A single tryptophan occurs in the target, a Bifidobacterium sugar transferase or possibly one domain of it. It lies near the C-terminus, in a site made of helices and flanking loops, and the binder was an antibody Fv.

Target: MAIIINDYQPKGDETVEVQFPGSKTRYKVKSPDALTIGDLRAITSGDIDCFYTLFPAEAHPLLDQLHPEQLNGFITAWTGSPKD

Starting design: VH: QVQLQQSDAELVKPGASVKISCKASGYNTILYPIHWVKQKPEQGLEWIGYIIPFNSITKYNEKFKGKATLTADKSSSTAYMQLNSLTSEDSAVYFCKMKRYSYWGQGTTLTVSS VL: DIVMTQSQKFMSTSLGNRVSVTCKASQNVDDDVAWFQQKPGQSPKTLIYSASTRHSGVPDRFTGSGSGTDFTLTINNVQSEDLAEYFCQQDDSVPVTFGGGTKLEIK

Structure prediction before any mutation:
Amino acid sequence: MAIIINDYQPKGDETVEVQFPGSKTRYKVKSPDALTIGDLRAITSGDIDCFYTLFPAEAHPLLDQLHPEQLNGFITAWTGSPKD
Amino acid sequence: QVQLQQSDAELVKPGASVKISCKASGYNTILYPIHWVKQKPEQGLEWIGYIIPFNSITKYNEKFKGKATLTADKSSSTAYMQLNSLTSEDSAVYFCKMKRYSYWGQGTTLTVSS
Amino acid sequence: DIVMTQSQKFMSTSLGNRVSVTCKASQNVDDDVAWFQQKPGQSPKTLIYSASTRHSGVPDRFTGSGSGTDFTLTINNVQSEDLAEYFCQQDDSVPVTFGGGTKLEIK
């Protein structure tokens, strides 16, 4: 008897769009529900709250320019947490 | 399926502190806010605050700043609420809840008695 | 702070009737409203989230409607087990706030 892992059924949109200050480009980022175990390991294993793996490499310099408050604002919106 | 399991009821003396836990089961639960809510008999529900476990972002109801401290341990998917300088006004049932899966914890009864 | 007002603290009805519980927000909260049921001695149970989406396992006689500032929980074909208190909640912005509750009695 084999254990069959069924296909994942998304519960909502699999991505959200993120636009950085000073850029017109919108980057698609996986929603929290769409993260795989590998994604979770990547973002929780970093010492500096690294979300870089959620973004393509060309967006990383834009992440480097964020103040911590701006990153927290993104995380609040991304997780569906109540606004300030 | 996500479940929230809270720590057992507490009976404590005025002036003491208590730390209530809320363990979330399931994948990706550390990415979502764990809210804390107070309910006294014959009174409504009061929101205390939330914490997002994986990065410890917290927000507090102004009424509970200085009274409550929210922390989390992302490796165990557990959120904690510490209540300080307890008085009889802090006697209540405290719930954790998670919006994402529409779950409430079973509640933790705190009794502050001299 | 956003005040959530449930103008009726008590409601009484008979089995099989339709009852509506109302909730008014002091400012726009989009559809960021949930409805909870709490029976005596129990934890709240989520009935409705996002104003109109029924939580898994909730009977379809419970429906939520509204957006912006005016929200309604409707219970069709009221059953004896619906004896409970009902709360609305907004979580559009901090602080998260709850309505004062509406106690439903079944004659």

All structures and binding outcomes here came from computational prediction, not measurement. Numbering runs sequentially along each chain. Binder residues are marked VH or VL, and unmarked residues are the target's. A script chose the substitutions, and each round was compared with the reference, the best design up to then.

## Round 1: VH 102, VL 33

VH S102→Q + VL V33→L left the ranking essentially unchanged and was not kept. These positions, in CDR-H3 and CDR-L1, made no lasting contact with the target before or after.

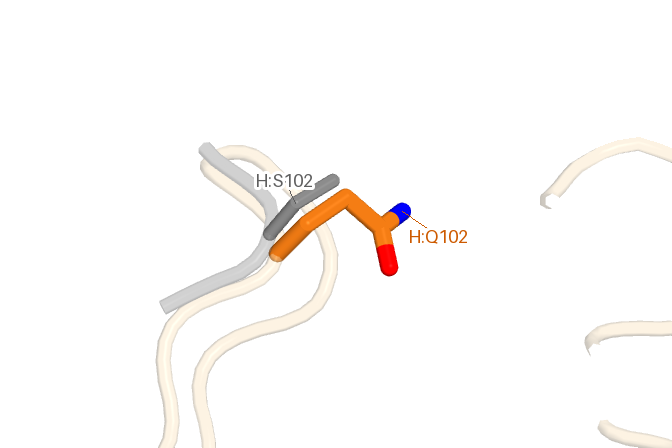
VH S102→Q, with no target residue near enough to draw; close-ups show old side chains in gray, new ones in orange and target residues in blue. Here and below, any dashes link polar atoms that lie close in one sampled model; the text goes by what most predictions agree on, which may be fewer bonds.

## Round 2: VL 92, VL 96

VL D92→Y + VL V96→Y ranked far worse. In CDR-L3, VL D92 had formed a salt bridge and a backbone hydrogen bond with K83, while VL V96 lay against P82. The variant could not be placed reliably, so lost charge pairing and crowding are only possible explanations.

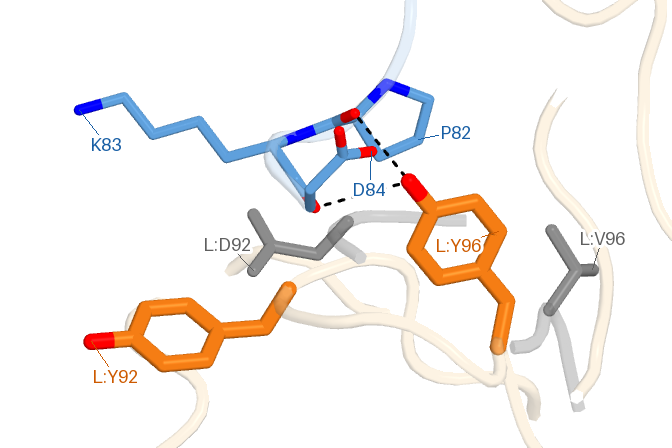
VL D92→Y + VL V96→Y beside target P82, K83 and D84.

## Round 3: VH 28, VH 57

With VH N28→K + VH I57→L, the modelled interface improved, and this became the reference. In CDR-H1, VH N28 had hydrogen-bonded to the backbone of P32 and L35. Lysine bonded to the backbone of D33 and L35 and also rested against D33 and L40, plausibly through its longer reach. In CDR-H2, VH L57 kept isoleucine's contacts with N72 and I75. The contacts point toward lysine, but neither substitution was tested alone.

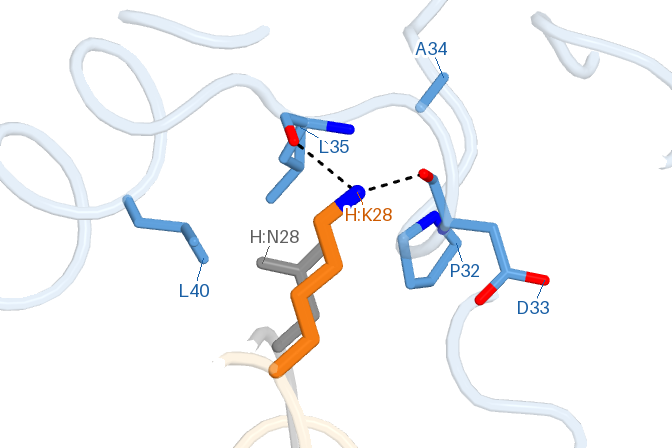
VH N28→K with target P32, D33, A34, L35 and L40.

## Round 4: VH 32, VL 91

Predicted affinity fell sharply with VH Y32→I + VL D91→Q. VH Y32, in CDR-H1, had covered P32 and hydrogen-bonded to both the side chain and backbone of D33, whereas VL D91 in CDR-L3 only grazed P82. No dependable pose emerged. Isoleucine's lack of a ring and hydroxyl may have mattered.

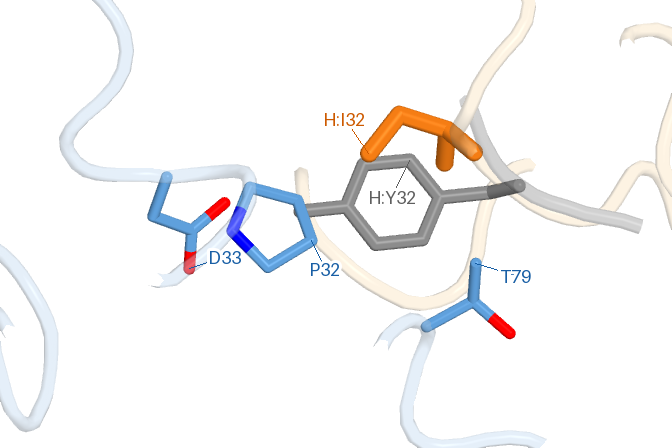
VH Y32→I near target P32, D33 and T79.

## Round 5: VH 31, VH 57

VH L31→F + VH L57→F made a much poorer predicted binder. VH L31, in CDR-H1, had nestled among P32, L35 and L40; phenylalanine reached I43 and W78 but left P32. VH F57 kept N72 and lost I75. Contacts from VH K28 to L40 and from VH I52 to T79 also disappeared, suggesting that the larger rings disturbed the fit.

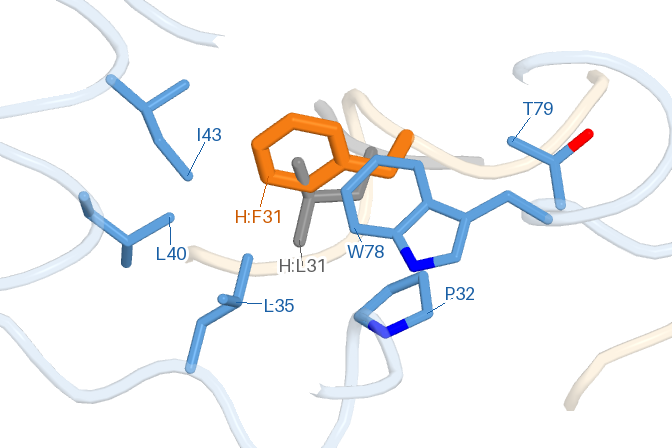
VH L31→F among target P32, L35, L40, I43, W78 and T79.

## Round 6: VH 32, VL 91

The modelled interface deteriorated with VH Y32→F + VL D91→I. Phenylalanine still covered P32 but, lacking the hydroxyl, made no hydrogen bonds to D33, and VH K28 no longer rested against D33. VL I91 met P82 more fully than aspartate had. The lost bonds are a likely cost, though the partner substitution may have contributed.

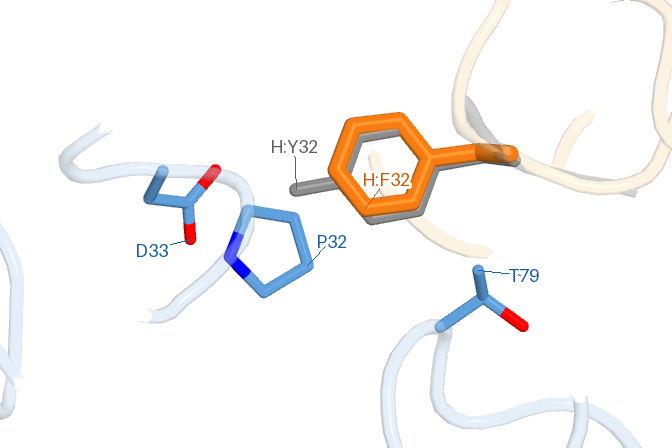
VH Y32→F with target P32, D33 and T79.

## Round 7: VH 50, VH 54

VH Y50→W + VH F54→Y dropped far down the ranking. In CDR-H2, VH Y50 had lain over S81 and P82, hydrogen-bonding to the P82 backbone, and VH F54 had sat among F51, I75 and W78. The new complex was too uncertain to interpret. Either a bulkier ring at the loop or a hydroxyl in the hydrophobic patch could have been responsible.

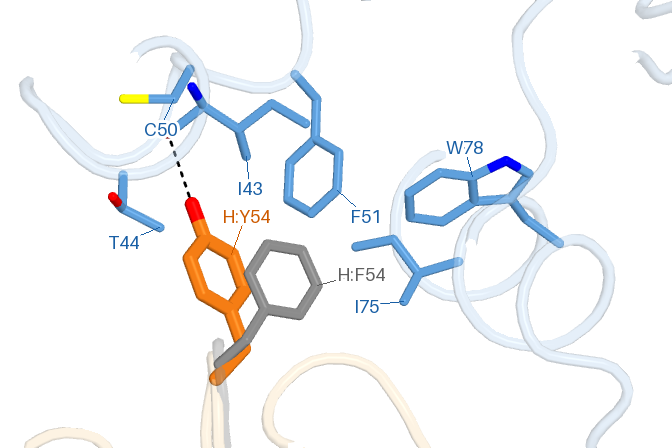
VH F54→Y with target I43, T44, C50, F51, I75 and W78.

## Round 8: VH 55, VL 33

VH N55→A + VL V33→L gave a better predicted binder, which became the reference. VH A55, in CDR-H2, touched I75 as asparagine had, and VL L33 stayed clear of the target. Framework residue VH K74 gained contact with T44, and VL S93 and VL V94 with K83, while VH K28 stopped resting against D33. Since VL V33→L had featured in the neutral first round, alanine was the likelier cause, perhaps because a methyl suits I75 better than a polar amide.

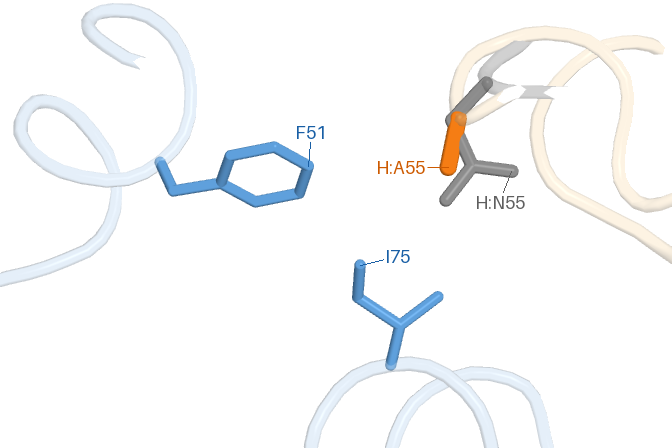
VH N55→A beside target F51 and I75.

## Round 9: VH 55, VL 93

Predicted affinity fell with VH A55→N + VL S93→Q. The restored asparagine only brushed F51 and I75. In CDR-L3, glutamine traded serine's close contact with K83 for glancing ones along P82, K83 and D84. VH K74 gained a hydrogen bond to the T44 backbone, but VH Y50 lost its bond to P82. Both positions may favor small residues.

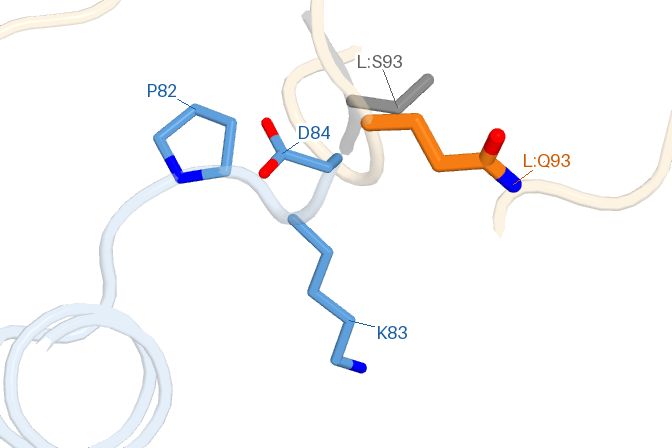
VL S93→Q alongside target P82, K83 and D84.

## Round 10: VH 28, VL 92

VH K28→I + VL D92→Y ranked worse. Isoleucine lost lysine's hydrogen bonds to the D33 and L35 backbone and merely skimmed P32, D33 and L40. VL Y92 kept the backbone bond to K83 and replaced the salt bridge with a hydrogen bond and packing. Either loss could explain the decline. That a pose survived with VL Y92 casts suspicion on VL V96→Y in round 2, although the backgrounds differed.

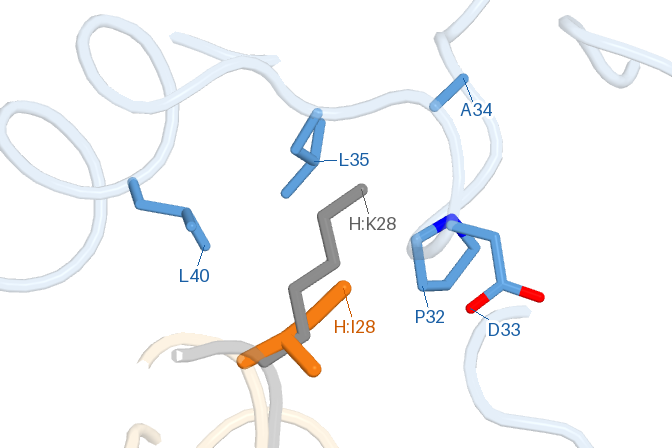
VH K28→I near target P32, D33, A34, L35 and L40.

## Round 11: VH 54, VH 57

With VH F54→V + VH L57→E, the modelled interface deteriorated badly. VH F54 had spanned I43, F51, I75 and W78, of which valine reached only I43. VH E57 hydrogen-bonded to N72 but gave up leucine's contact with I75. VH A55 picked up F51, yet the hydrophobic patch was probably left poorly filled, with a charge at its edge.

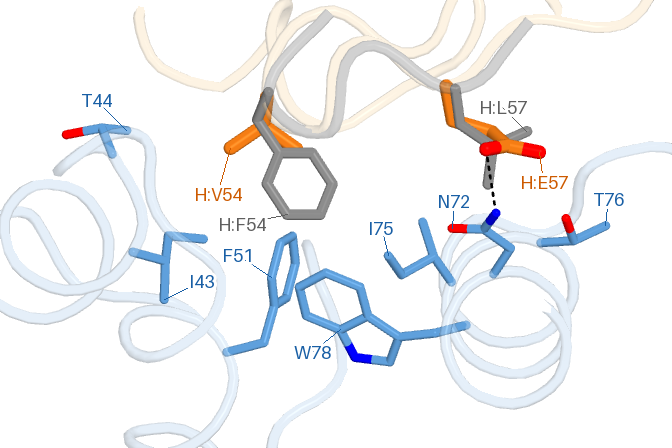
VH F54→V + VH L57→E with target I43, T44, F51, N72, I75, T76 and W78.

## Round 12: VH 32, VL 91

A far poorer predicted binder resulted from VH Y32→N + VL D91→S. Asparagine, though polar, was apparently too short to replace tyrosine at P32 and D33 and held no stable contact. VL S91 remained marginal to P82. The surrounding loop seemed to shift: VH I30 and VH L31 gained T44 and W78 respectively, while VH K28 lost L35 and L40, and VH P33 lost S81.

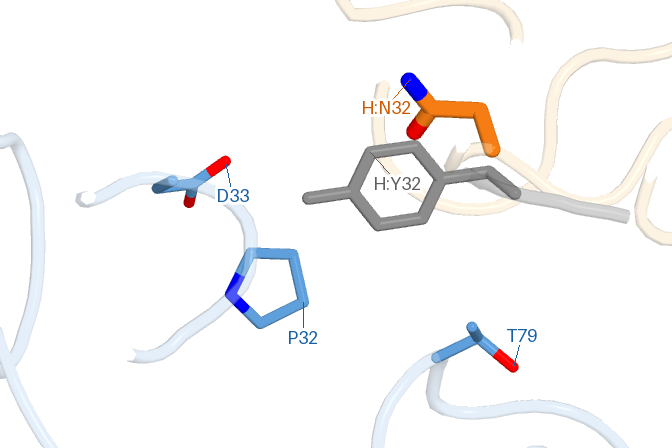
VH Y32→N with target P32, D33 and T79.

## Round 13: VH 28, VL 91

VH K28→V + VL D91→I lowered predicted affinity. Valine kept none of lysine's contacts with D33, L35 and L40, and VL I91, like aspartate, only grazed P82. New CDR-H1 contacts with T44, W78 and T79 did not compensate. As in round 10, the decline was consistent with a need for a long hydrogen-bond donor at VH 28.

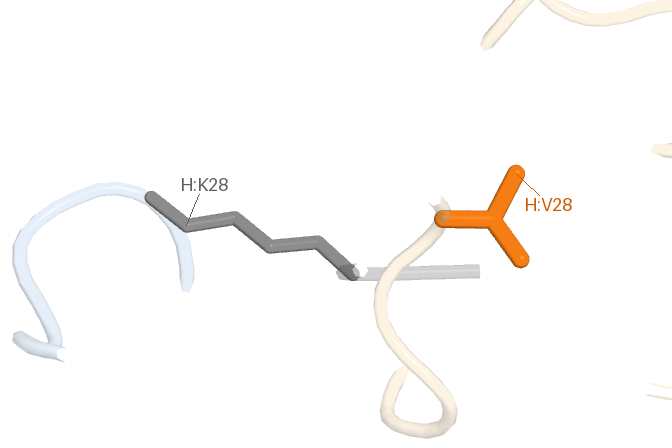
VH K28→V, with the old binder overlaid on the new pose and no target residue near enough to draw.

## Round 14: VH 100, VL 91

The ranking held about level with VH R100→K + VL D91→G, so the reference stayed. Lysine preserved arginine's salt bridge from CDR-H3 to D33, suggesting that either positive side chain would serve. VL G91 was as peripheral to P82 as aspartate, and VL S93 lost contact with K83. This tolerance at VL 91 pointed to VH 32 as the main problem in rounds 4 and 12.

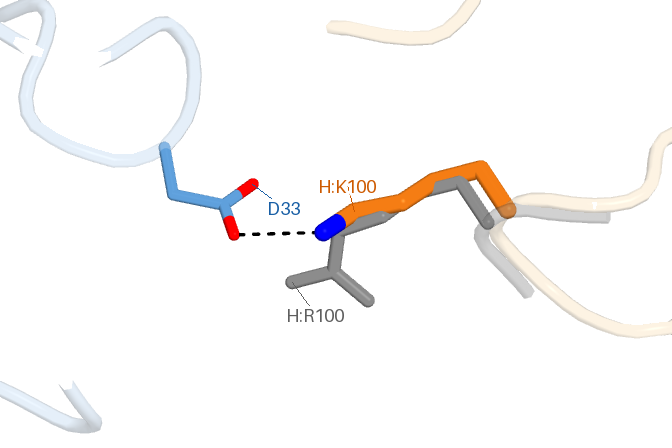
VH R100→K with target D33.

## Round 15: VL 33, VL 94

VL L33→V + VL V94→A made little difference to predicted affinity and was not carried forward. VL 33 again made no contact. In CDR-L3, alanine lost valine's packing against P82 and K83 but kept the backbone hydrogen bond to K83, which may matter more. VH Y50's bond to P82 and contacts from VH K74 and VL S93 also vanished without evident cost.

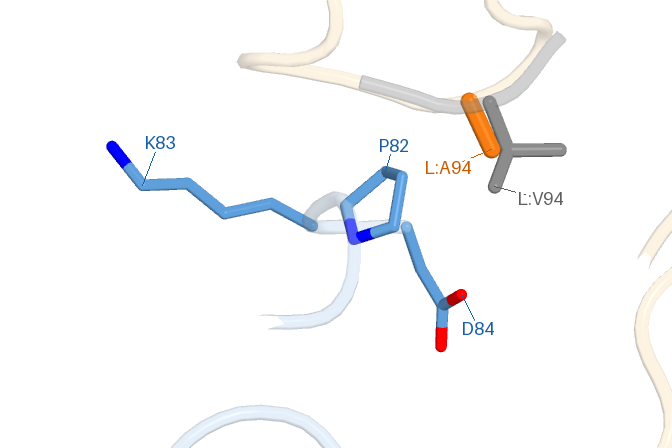
VL V94→A beside target P82, K83 and D84.

## Round 16: VH 32, VL 91

VH Y32→L + VL D91→M ranked much worse. Leucine lost tyrosine's hold on P32 and D33 and only brushed T79, while VL M91 stayed at the fringe of P82. Hydrophobic bulk alone seemed unable to replace tyrosine.

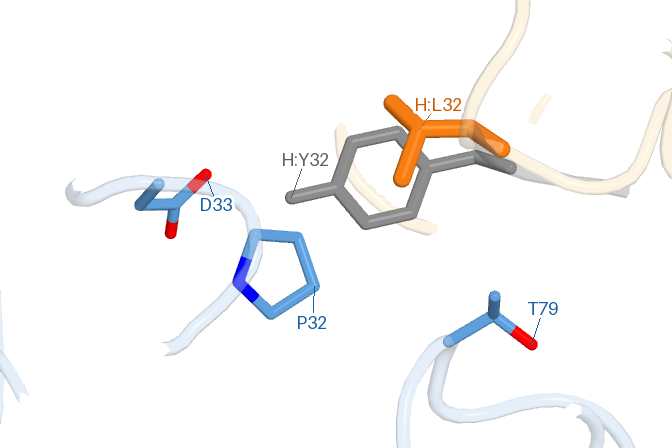
VH Y32→L near target P32, D33 and T79.

## What the target wants

The best design came from round 8 and carried VH N28→K + VH N55→A + VH I57→L + VL V33→L. It ranked far better than the start, with a confidently predicted interface.

Final design: VH: QVQLQQSDAELVKPGASVKISCKASGYKTILYPIHWVKQKPEQGLEWIGYIIPFASLTKYNEKFKGKATLTADKSSSTAYMQLNSLTSEDSAVYFCKMKRYSYWGQGTTLTVSS VL: DIVMTQSQKFMSTSLGNRVSVTCKASQNVDDDLAWFQQKPGQSPKTLIYSASTRHSGVPDRFTGSGSGTDFTLTINNVQSEDLAEYFCQQDDSVPVTFGGGTKLEIK

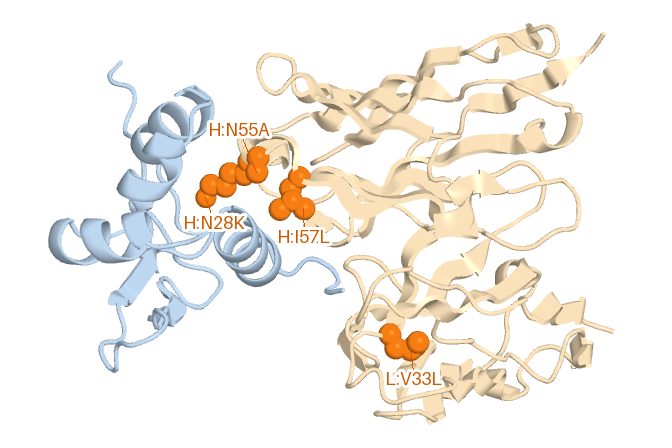
The whole final complex, with the target pale blue, the binder pale orange and side chains that differ from the start as orange spheres.

The predictions favor three areas of contact, though paired substitutions leave individual preferences as inferences.

Around P32, D33, L35 and L40, they favor tyrosine at VH 32, with its ring on the proline and hydrogen bonds to D33. Lysine at VH 28 reaches the loop backbone, leucine fits at VH 31, and arginine or lysine at VH 100 pairs with D33.

On the helical patch of I43, F51, I75 and W78, they favor phenylalanine at VH 54, with aliphatic neighbors against I75: isoleucine at VH 52, alanine at VH 55 and leucine at VH 57.

Along the tail from S81 to D84, the favored design sets VH Y50, VH H35 and VL V96 against P82, with a small residue at VL 93. VL D92 and VH K59 complement the charges of K83 and D84 respectively, and CDR-L3 bonds to K83 through its backbone.

The predictions argue against replacing VH Y32, short hydrophobic residues at VH 28, shrinking VH F54 or adding polarity around it, and larger rings at VH 31, VH 50, VH 57 or VL 96. Extra contacts alone did not ensure a better predicted binder.